A nanobody against stage III sporulation protein AB

The target was stage III sporulation protein AB from Domibacillus, or possibly one domain of it: MKWAGAFFIMAASLFIGFYKSKSYSERVRQIRQFETAFIMLESSIAYGAESMETAARSISKAIEKPASTAFYQFAEALATCDDSAGQLWTTILNQQAGQLALKKRDVQIVEQAGCMLGAVTQSAEARKLQLVLKQLEKQREEAAVEEKRLSGMTRSLSLLFGMMTAILLL

The starting binder was a nanobody of 112 residues: EVQLVESGGGLVQAGGSLRLSCVASGINISDRLMAWYRQPPGNERDWVATIYKERIFYADSVKGRFTVSRDNAKNTLYLQMNSLEPEDTATYYCWDFNADIWGQGTLVTVSS

Backbone model:
């Protein structure tokens, strides 16, 4: 009983530490995915012939999970629902938020793009996309600093703590 | 007709450098969203880098080692790969987002 409990405590500690360390790097990667997706959207607007459904579907094929899933579901919703593009984007993003490694502020910035997805006129929406991209760049830079500072430290502390706990329980 | 043709792939030793070229025809690449992807043997295609106007984004695994540029006079997109590692072994593809056109790919092999 005592040895089984010690094993589960050590395994849980290592899992939590590793999970936390990985989430720092995932946040940076996922912000970049949304940055790339929004420049693809800007390019689609600039080159002018595609529906929002077609643009979203192209984007979902071109980027990695988990951001690709959000755009895939957005394209599917556009094909089948009569709701505005902005409403659909907000709904899908909120459904996916728990699966993302993004902070609440990151998600709010990505959600703001929904207002722009509901309009078809190009010049004002292109300028607002530039603002969203600038905000995401700032968030990615902050996430990169956080990752560099905390990821290695979190992994090392979890490993050392797990080793110390195991030694003490033996 | 829009076409992309990659070249410059080959065998290189670890730590070496290689420059890939993507020559476009049927489009002017100057302000288009273009990207480099790679597909390691037996694995899914991975994003490498994207260029759109003045903005260039790199995957974390290649940042600092790879550089994207374009030559508007030759209508050519370049990928300069430095400090190559065996993990960089893949078929490299050039892609144009708006036309959804891929090149045929060029194989890069990095030996240890």
């Amino acid at each position: 009983m005592k040895w089984a409990g010690a094993f589960f405590i050590m395994a849980a500690s290592l899992f939590i530490g590793f999970y936390k360390s990985k989430s720092y790097s995932e946040r940076v990667r996922q912000i970049r995915q949304f940055e790339t997706a929004f420049i693809m959207l800007e390019s689609s607007i600039a080159y002018g012939a595609e529906s929002m459904e077609t643009a979203a579907r192209s984007i979902s094929k071109a980027i990695e999970k988990p951001a690709s899933t959000a755009f895939y579901q957005f394209a599917e919703a556009l094909a089948t629902c009569d709701d505005s593009a902005g409403q659909l984007w907000t709904t899908i993003l909120n459904q996916q938020a728990g699966q993302l490694a993004l902070k609440k502020r990151d998600v709010q910035i990505v959600e703001q793009a929904g207002c722009m997805l509901g309009a078809v006129t190009q010049s004002a929406e292109a300028r607002k996309l530039q603002l969203v991209l600038k905000q995401l760049e700032k968030q990615r830079e902050e996430a990169a600093v956080e990752e560099k500072r905390l990821s290695g430290m979190t992994r090392s502390l979890s490993l050392l703590f797990g080793m110390m706990t195991a030694i003490l329980l033996l | 007709e829009v076409q992309l043709v990659e070249s410059g792939g080959g065998l290189v030793q670890a730590g070496g450098s290689l420059r890939l070229s993507c020559v476009a025809s049927g489009i002017n690449i100057s302000d288009r969203l273009m990207a480099w992807y790679r597909q390691p043997p037996g694995n899914e295609r991975d994003w490498v880098a994207t260029i759109y106007k003045e903005r260039i984004f790199y995957a974390d695994s290649v940042k600092g080692r790879f550089t994207v540029s374009r030559d508007n006079a030759k209508n050519t997109l370049y990928l300069q790969m430095n400090s190559l590692e065996p993990e960089d072994t893949a078929t490299y593809y050039c892609w144009d987002f708006n036309a959804d056109i891929w090149g045929q790919g060029t194989l890069v092999t990095v030996s240890s």

The modelled site lay on target helices, where nonpolar I39, M40, I59 and A62 and aromatic Y47 mixed with small polar T36, S43 and S44 and charged R32, E35, E42 and R140. Numbering is sequential along each chain and follows no antibody scheme. All structures and changes in binding were predicted, not measured. Each mutant was made from, and compared with, the best design so far, called the incumbent. At the outset this was the starting nanobody, which could not be placed reliably on the target.

The first mutant combined R55->T and Y58->Q in the binder's CDR2 loop, and its predicted affinity was lower. It gave up a positive charge and an aromatic ring, but neither design had a dependable pose to show whether these mattered.

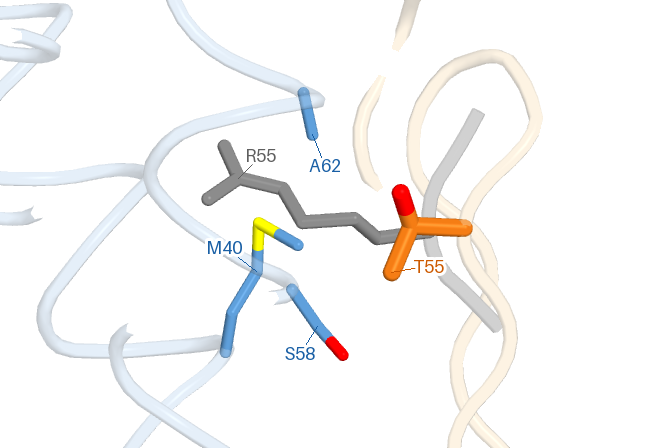
R55->T near target M40, S58 and A62, with the old binder laid onto the new pose, the old side chain gray, the new one orange and target residues blue. Dashes in these pictures mark polar contacts in a single prediction; some don't hold up in repeat predictions, and the text doesn't count them.

Y52->N, R55->K and A59->S, all in CDR2, were together computed to be unfavorable. This mutant kept the charge at position 55 and lost a different ring. Its placement was also uncertain, so no contact explained the result.

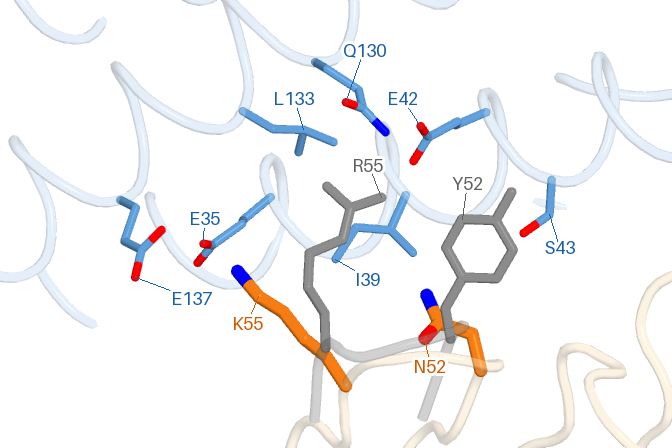
Y52->N and R55->K near target E35, I39, E42, S43 and L133.

D31->I in CDR1, with R55->F and F57->N in CDR2, was expected to hurt binding. Two charged side chains became hydrophobic and an aromatic one became polar, without a credible binding mode emerging. The starting nanobody remained the incumbent.

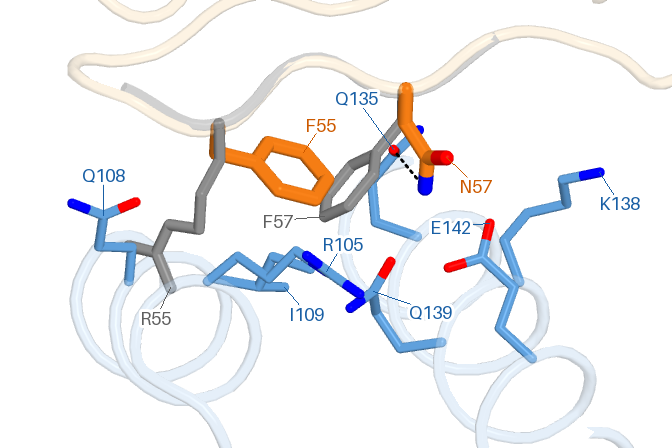
R55->F and F57->N near target R105, I109, Q135 and K138, with the old binder laid onto the new pose.

S30->E in CDR1, with K53->R and F57->D in CDR2, was predicted to be helpful. The binder now took up a defined position. Its R53 formed a salt bridge with target E42, E30 made a backbone hydrogen bond to target Y47, and D57 grazed target I39. Pairing a positive charge with E42 may have helped to orient the loop, although the three contributions could not be separated. This mutant became the incumbent.

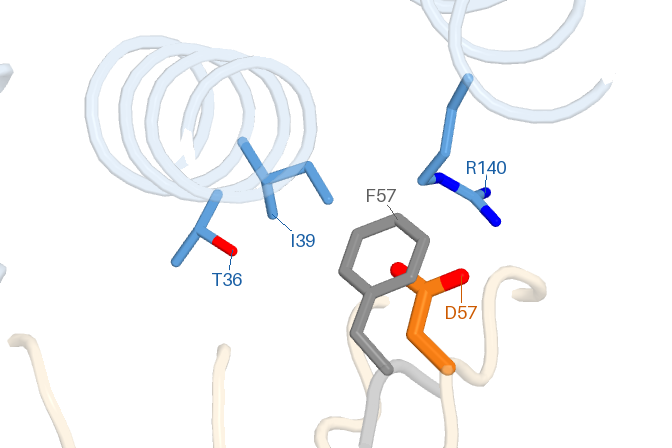
F57->D near target T36, I39 and R140.

With R53->K and D57->L in CDR2 and N98->H in CDR3, predicted affinity was much higher. Where aspartate had only brushed target I39, L57 lay against target E35, T36 and I39. Leucine plausibly covered their nonpolar atoms without the cost of burying a carboxylate beside a glutamate. H98 kept the asparagine's hydrogen bond to target S43 and its contact with Y47, and added packing against S43 and S44, as suits a ring that is both flat and polar.

Binder K53 made no lasting contact, but binder R55 took over the salt bridge to target E42, leaving target E35 and the like-charged R140. Binder Y37 gained a hydrogen bond to the backbone of target A62. Against these gains, binder R32 loosened from target Y47, and binder K63 approached the positive charge of target R140. All three replacements were carried forward, with the credit belonging to the set.

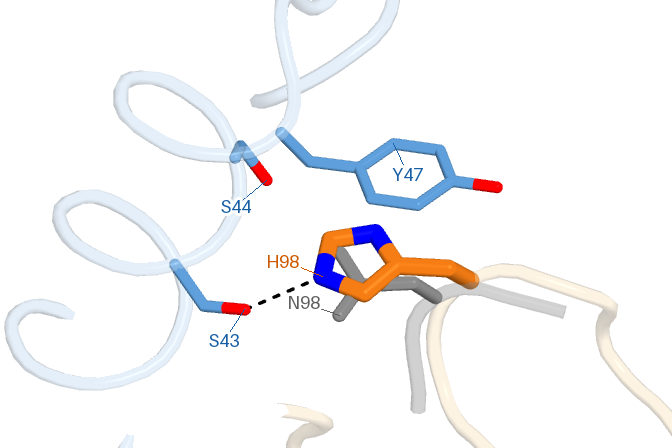
N98->H beside target S43, S44 and Y47.

R32->T and L33->Y in CDR1, together with L57->F, were predicted to destabilize the complex greatly. In the incumbent, R32 only skimmed target Y47, but L33 rested on target I39, M40 and S43, and L57 also met I39. The mutant had no reliable pose. Two larger rings may have crowded this patch, or the tyrosine hydroxyl may have lacked a partner.

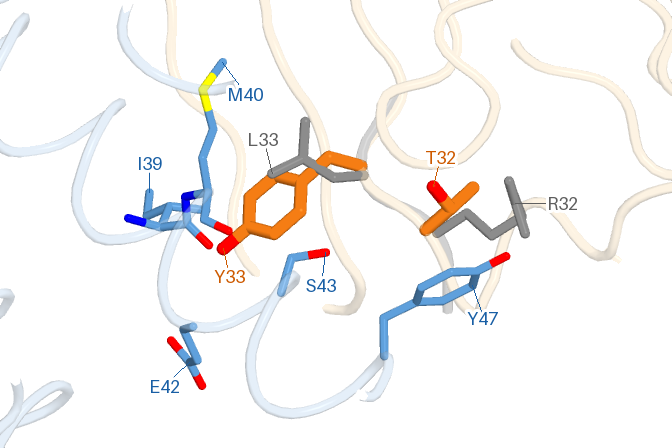
L33->Y and R32->T near target I39, M40, S43 and Y47, with the mutant laid onto the earlier pose.

The combination of R55->P, L57->F and, in CDR3, F97->S was computed to be highly unfavorable. Proline could not reproduce the salt bridge from R55 to target E42, and serine offered little of the surface that F97 had pressed against target M40 and S58. Either loss could explain why the binding mode became uncertain, so the effect of F57 itself stayed unknown.

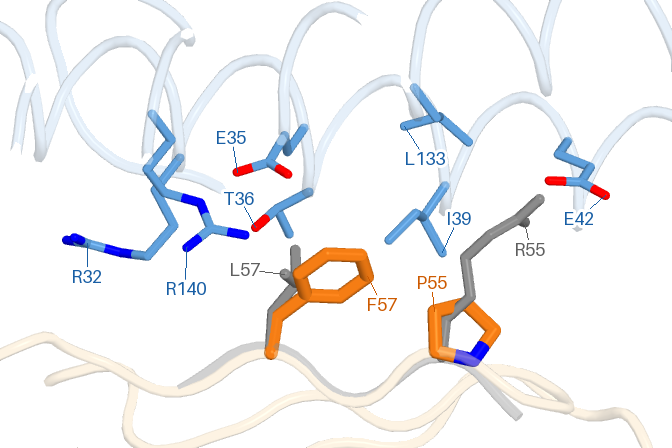
L57->F and R55->P near target E35, T36, I39 and E42, with the mutant laid onto the earlier pose.

K53->R with H98->Q was predicted to be very harmful, and no trustworthy pose remained. K53 had lacked a steady partner, and arginine had been accommodated there in an earlier incumbent, so suspicion fell mainly on position 98. Glutamine can form hydrogen bonds, but it may not have matched the fit of the histidine ring against target S43, S44 and Y47.

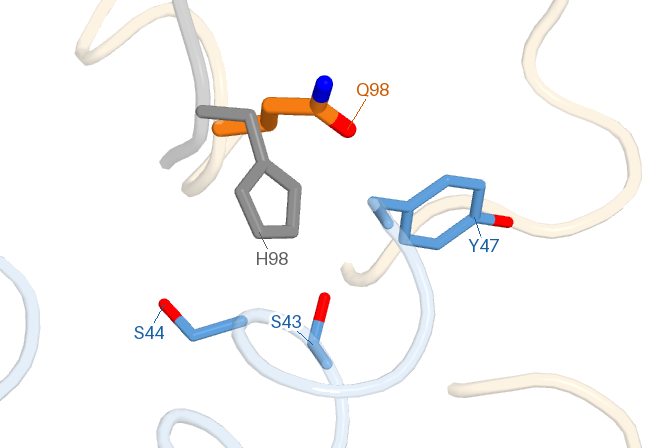
H98->Q beside target S43, S44 and Y47.

For L33->F, L57->N and F97->L, predicted affinity was far lower. These replacements altered three hydrophobic side chains that had together covered target T36, I39, M40 and their neighbours. A polar amide at 57 and a smaller side chain at 97 may have left this surface poorly matched, but the mutant could not be placed well enough to tell.

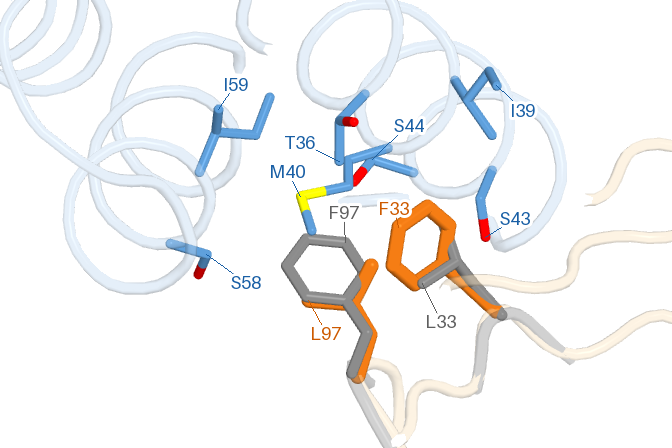
F97->L and L33->F near target I39, M40, S43 and S58, with the mutant laid onto the earlier pose.

R32->F with L57->Q was expected to hurt binding severely. Yet binder F32 settled against target Y47, Q57 hydrogen-bonded to target T36 while still touching I39, and binder F97 reached target I59. These contacts did not readily explain the result. One possibility was that the new hydrogen bond failed to repay the cost of stripping water from glutamine and losing leucine's packing against target E35 and T36.

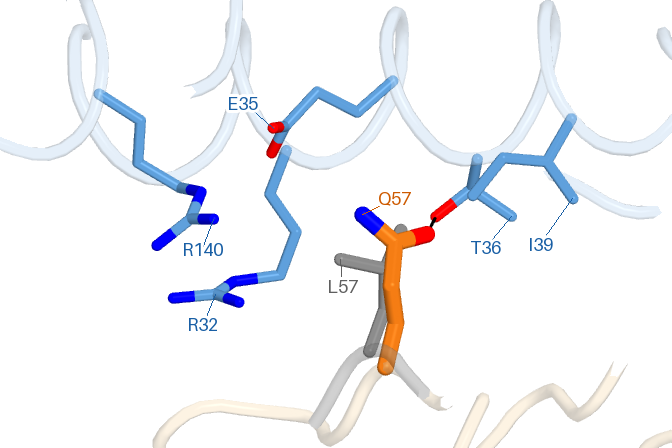
L57->Q among target R32, E35, T36, I39 and R140.

R55->L with H98->Y was predicted to destabilize the complex markedly, and the pose became ill-defined. Leucine might have preserved the arginine's nonpolar contact with target I39, but it could not pair with E42. Tyrosine retained a ring at 98, though perhaps one too large to keep histidine's hydrogen bond to target S43.

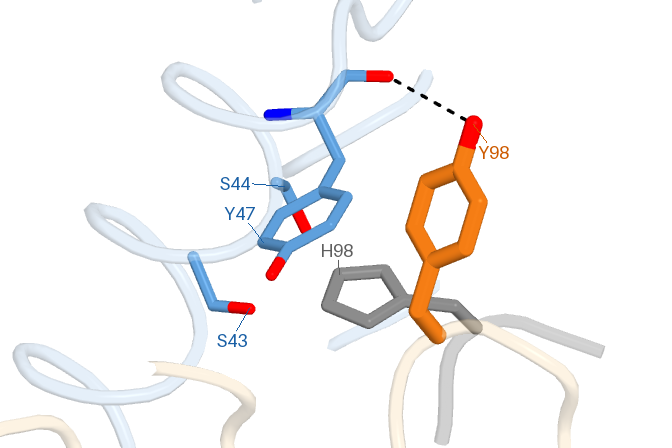
H98->Y beside target S43, S44 and Y47.

L33->I with F97->S was computed to be strongly unfavorable. Both original side chains had touched target M40, and the mutant had no dependable placement. Isoleucine branches closer to the backbone than leucine and may have fitted differently, while serine removed the ring at 97 altogether. Poorer coverage of the methionine was a reasonable inference.

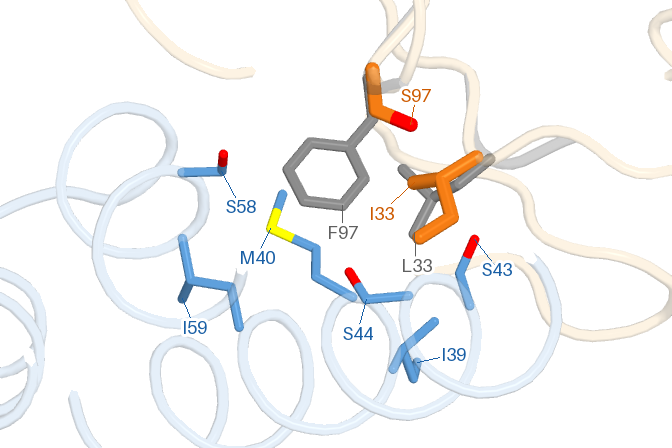
L33->I and F97->S near target I39, M40, S58 and I59, with the mutant laid onto the earlier pose.

L33->F with A59->S was predicted to stabilize the complex. F33 met the same target residues as leucine, I39, M40 and S43, and its broader ring may have covered them more fully. S59 gave up alanine's marginal contact with target R32, and binder Y37 lost its hydrogen bond to target A62. The ring was thus the likelier source of the gain, though it was not tested alone, and its earlier appearance with N57 and L97 may have been spoiled by those partners. This mutant became the incumbent.

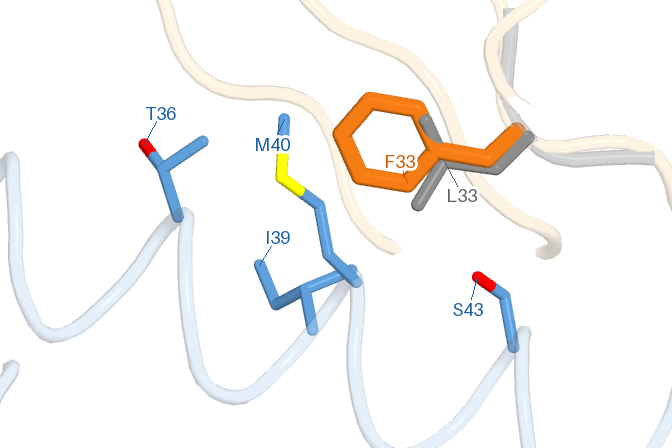
L33->F beside target T36, I39, M40 and S43.

R32->L, Y52->F and R55->W were together predicted to be highly harmful. In the incumbent, Y52 lay against target I39, E42 and S43, while R55 touched target I39 and L133 and paired with E42. Binder R32 scarcely reached the target. The mutant could not be positioned reliably, perhaps because the salt bridge was gone, although the missing tyrosine hydroxyl or the bulk of tryptophan could also have contributed.

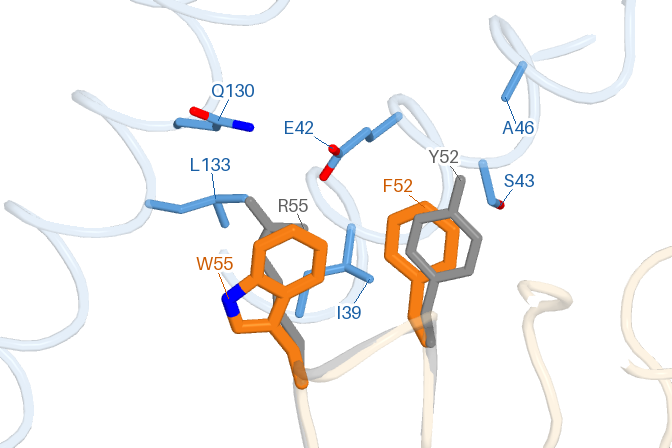
Y52->F and R55->W near target I39, E42, S43 and L133, with the mutant laid onto the earlier pose.

With R32->V, F33->N and, in CDR3, W95->L, predicted affinity was lower. The binder adopted a different pose, in which neither V32 nor N33 held a steady contact. Whereas W95 had rested on target M40 and A62, L95 met target Y47. Removing two aromatic rings probably released the binder from the patch around M40.

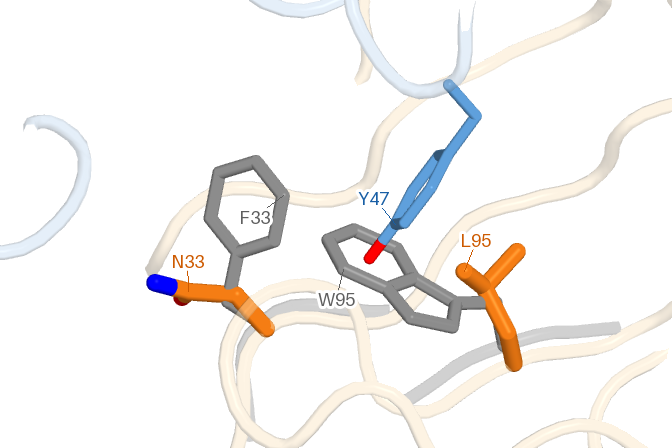
F33->N and W95->L with target Y47, the old binder laid onto the new pose.

The best design overall was therefore the incumbent carrying S30->E, L33->F, F57->L, A59->S and N98->H. Its predicted affinity was far higher than that of the starting nanobody, and its interface was modelled with moderate confidence.

Its sequence was: EVQLVESGGGLVQAGGSLRLSCVASGINIEDRFMAWYRQPPGNERDWVATIYKERILYSDSVKGRFTVSRDNAKNTLYLQMNSLEPEDTATYYCWDFHADIWGQGTLVTVSS

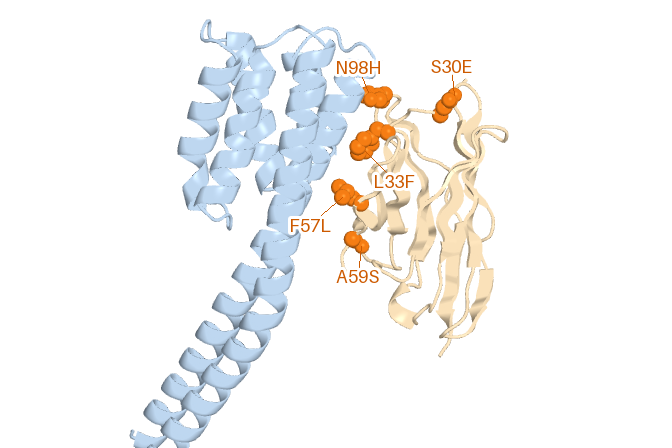
The whole final complex, with the target pale blue, the binder pale orange and side chains that differ from the start as orange spheres.

The predictions favored a binder that covered target I39, M40 and their surroundings with well-fitted hydrophobic side chains: phenylalanine at 33, leucine at 57, and the rings of Y52, W95 and F97. Around this core they favored residues that combined packing with a polar interaction, namely arginine at 55 for target E42 and histidine at 98 for target S43. Binder framework residues W47 and D60 also engaged target R32, through packing and a salt bridge respectively.

The predictions disfavored mutants that removed the charge at 55, shrank the rings at 95 or 97, put a polar group at 33, exchanged L57 for an amide or a ring, or replaced H98 with glutamine or tyrosine. Because replacements always came in groups, each of these preferences was an inference from combinations.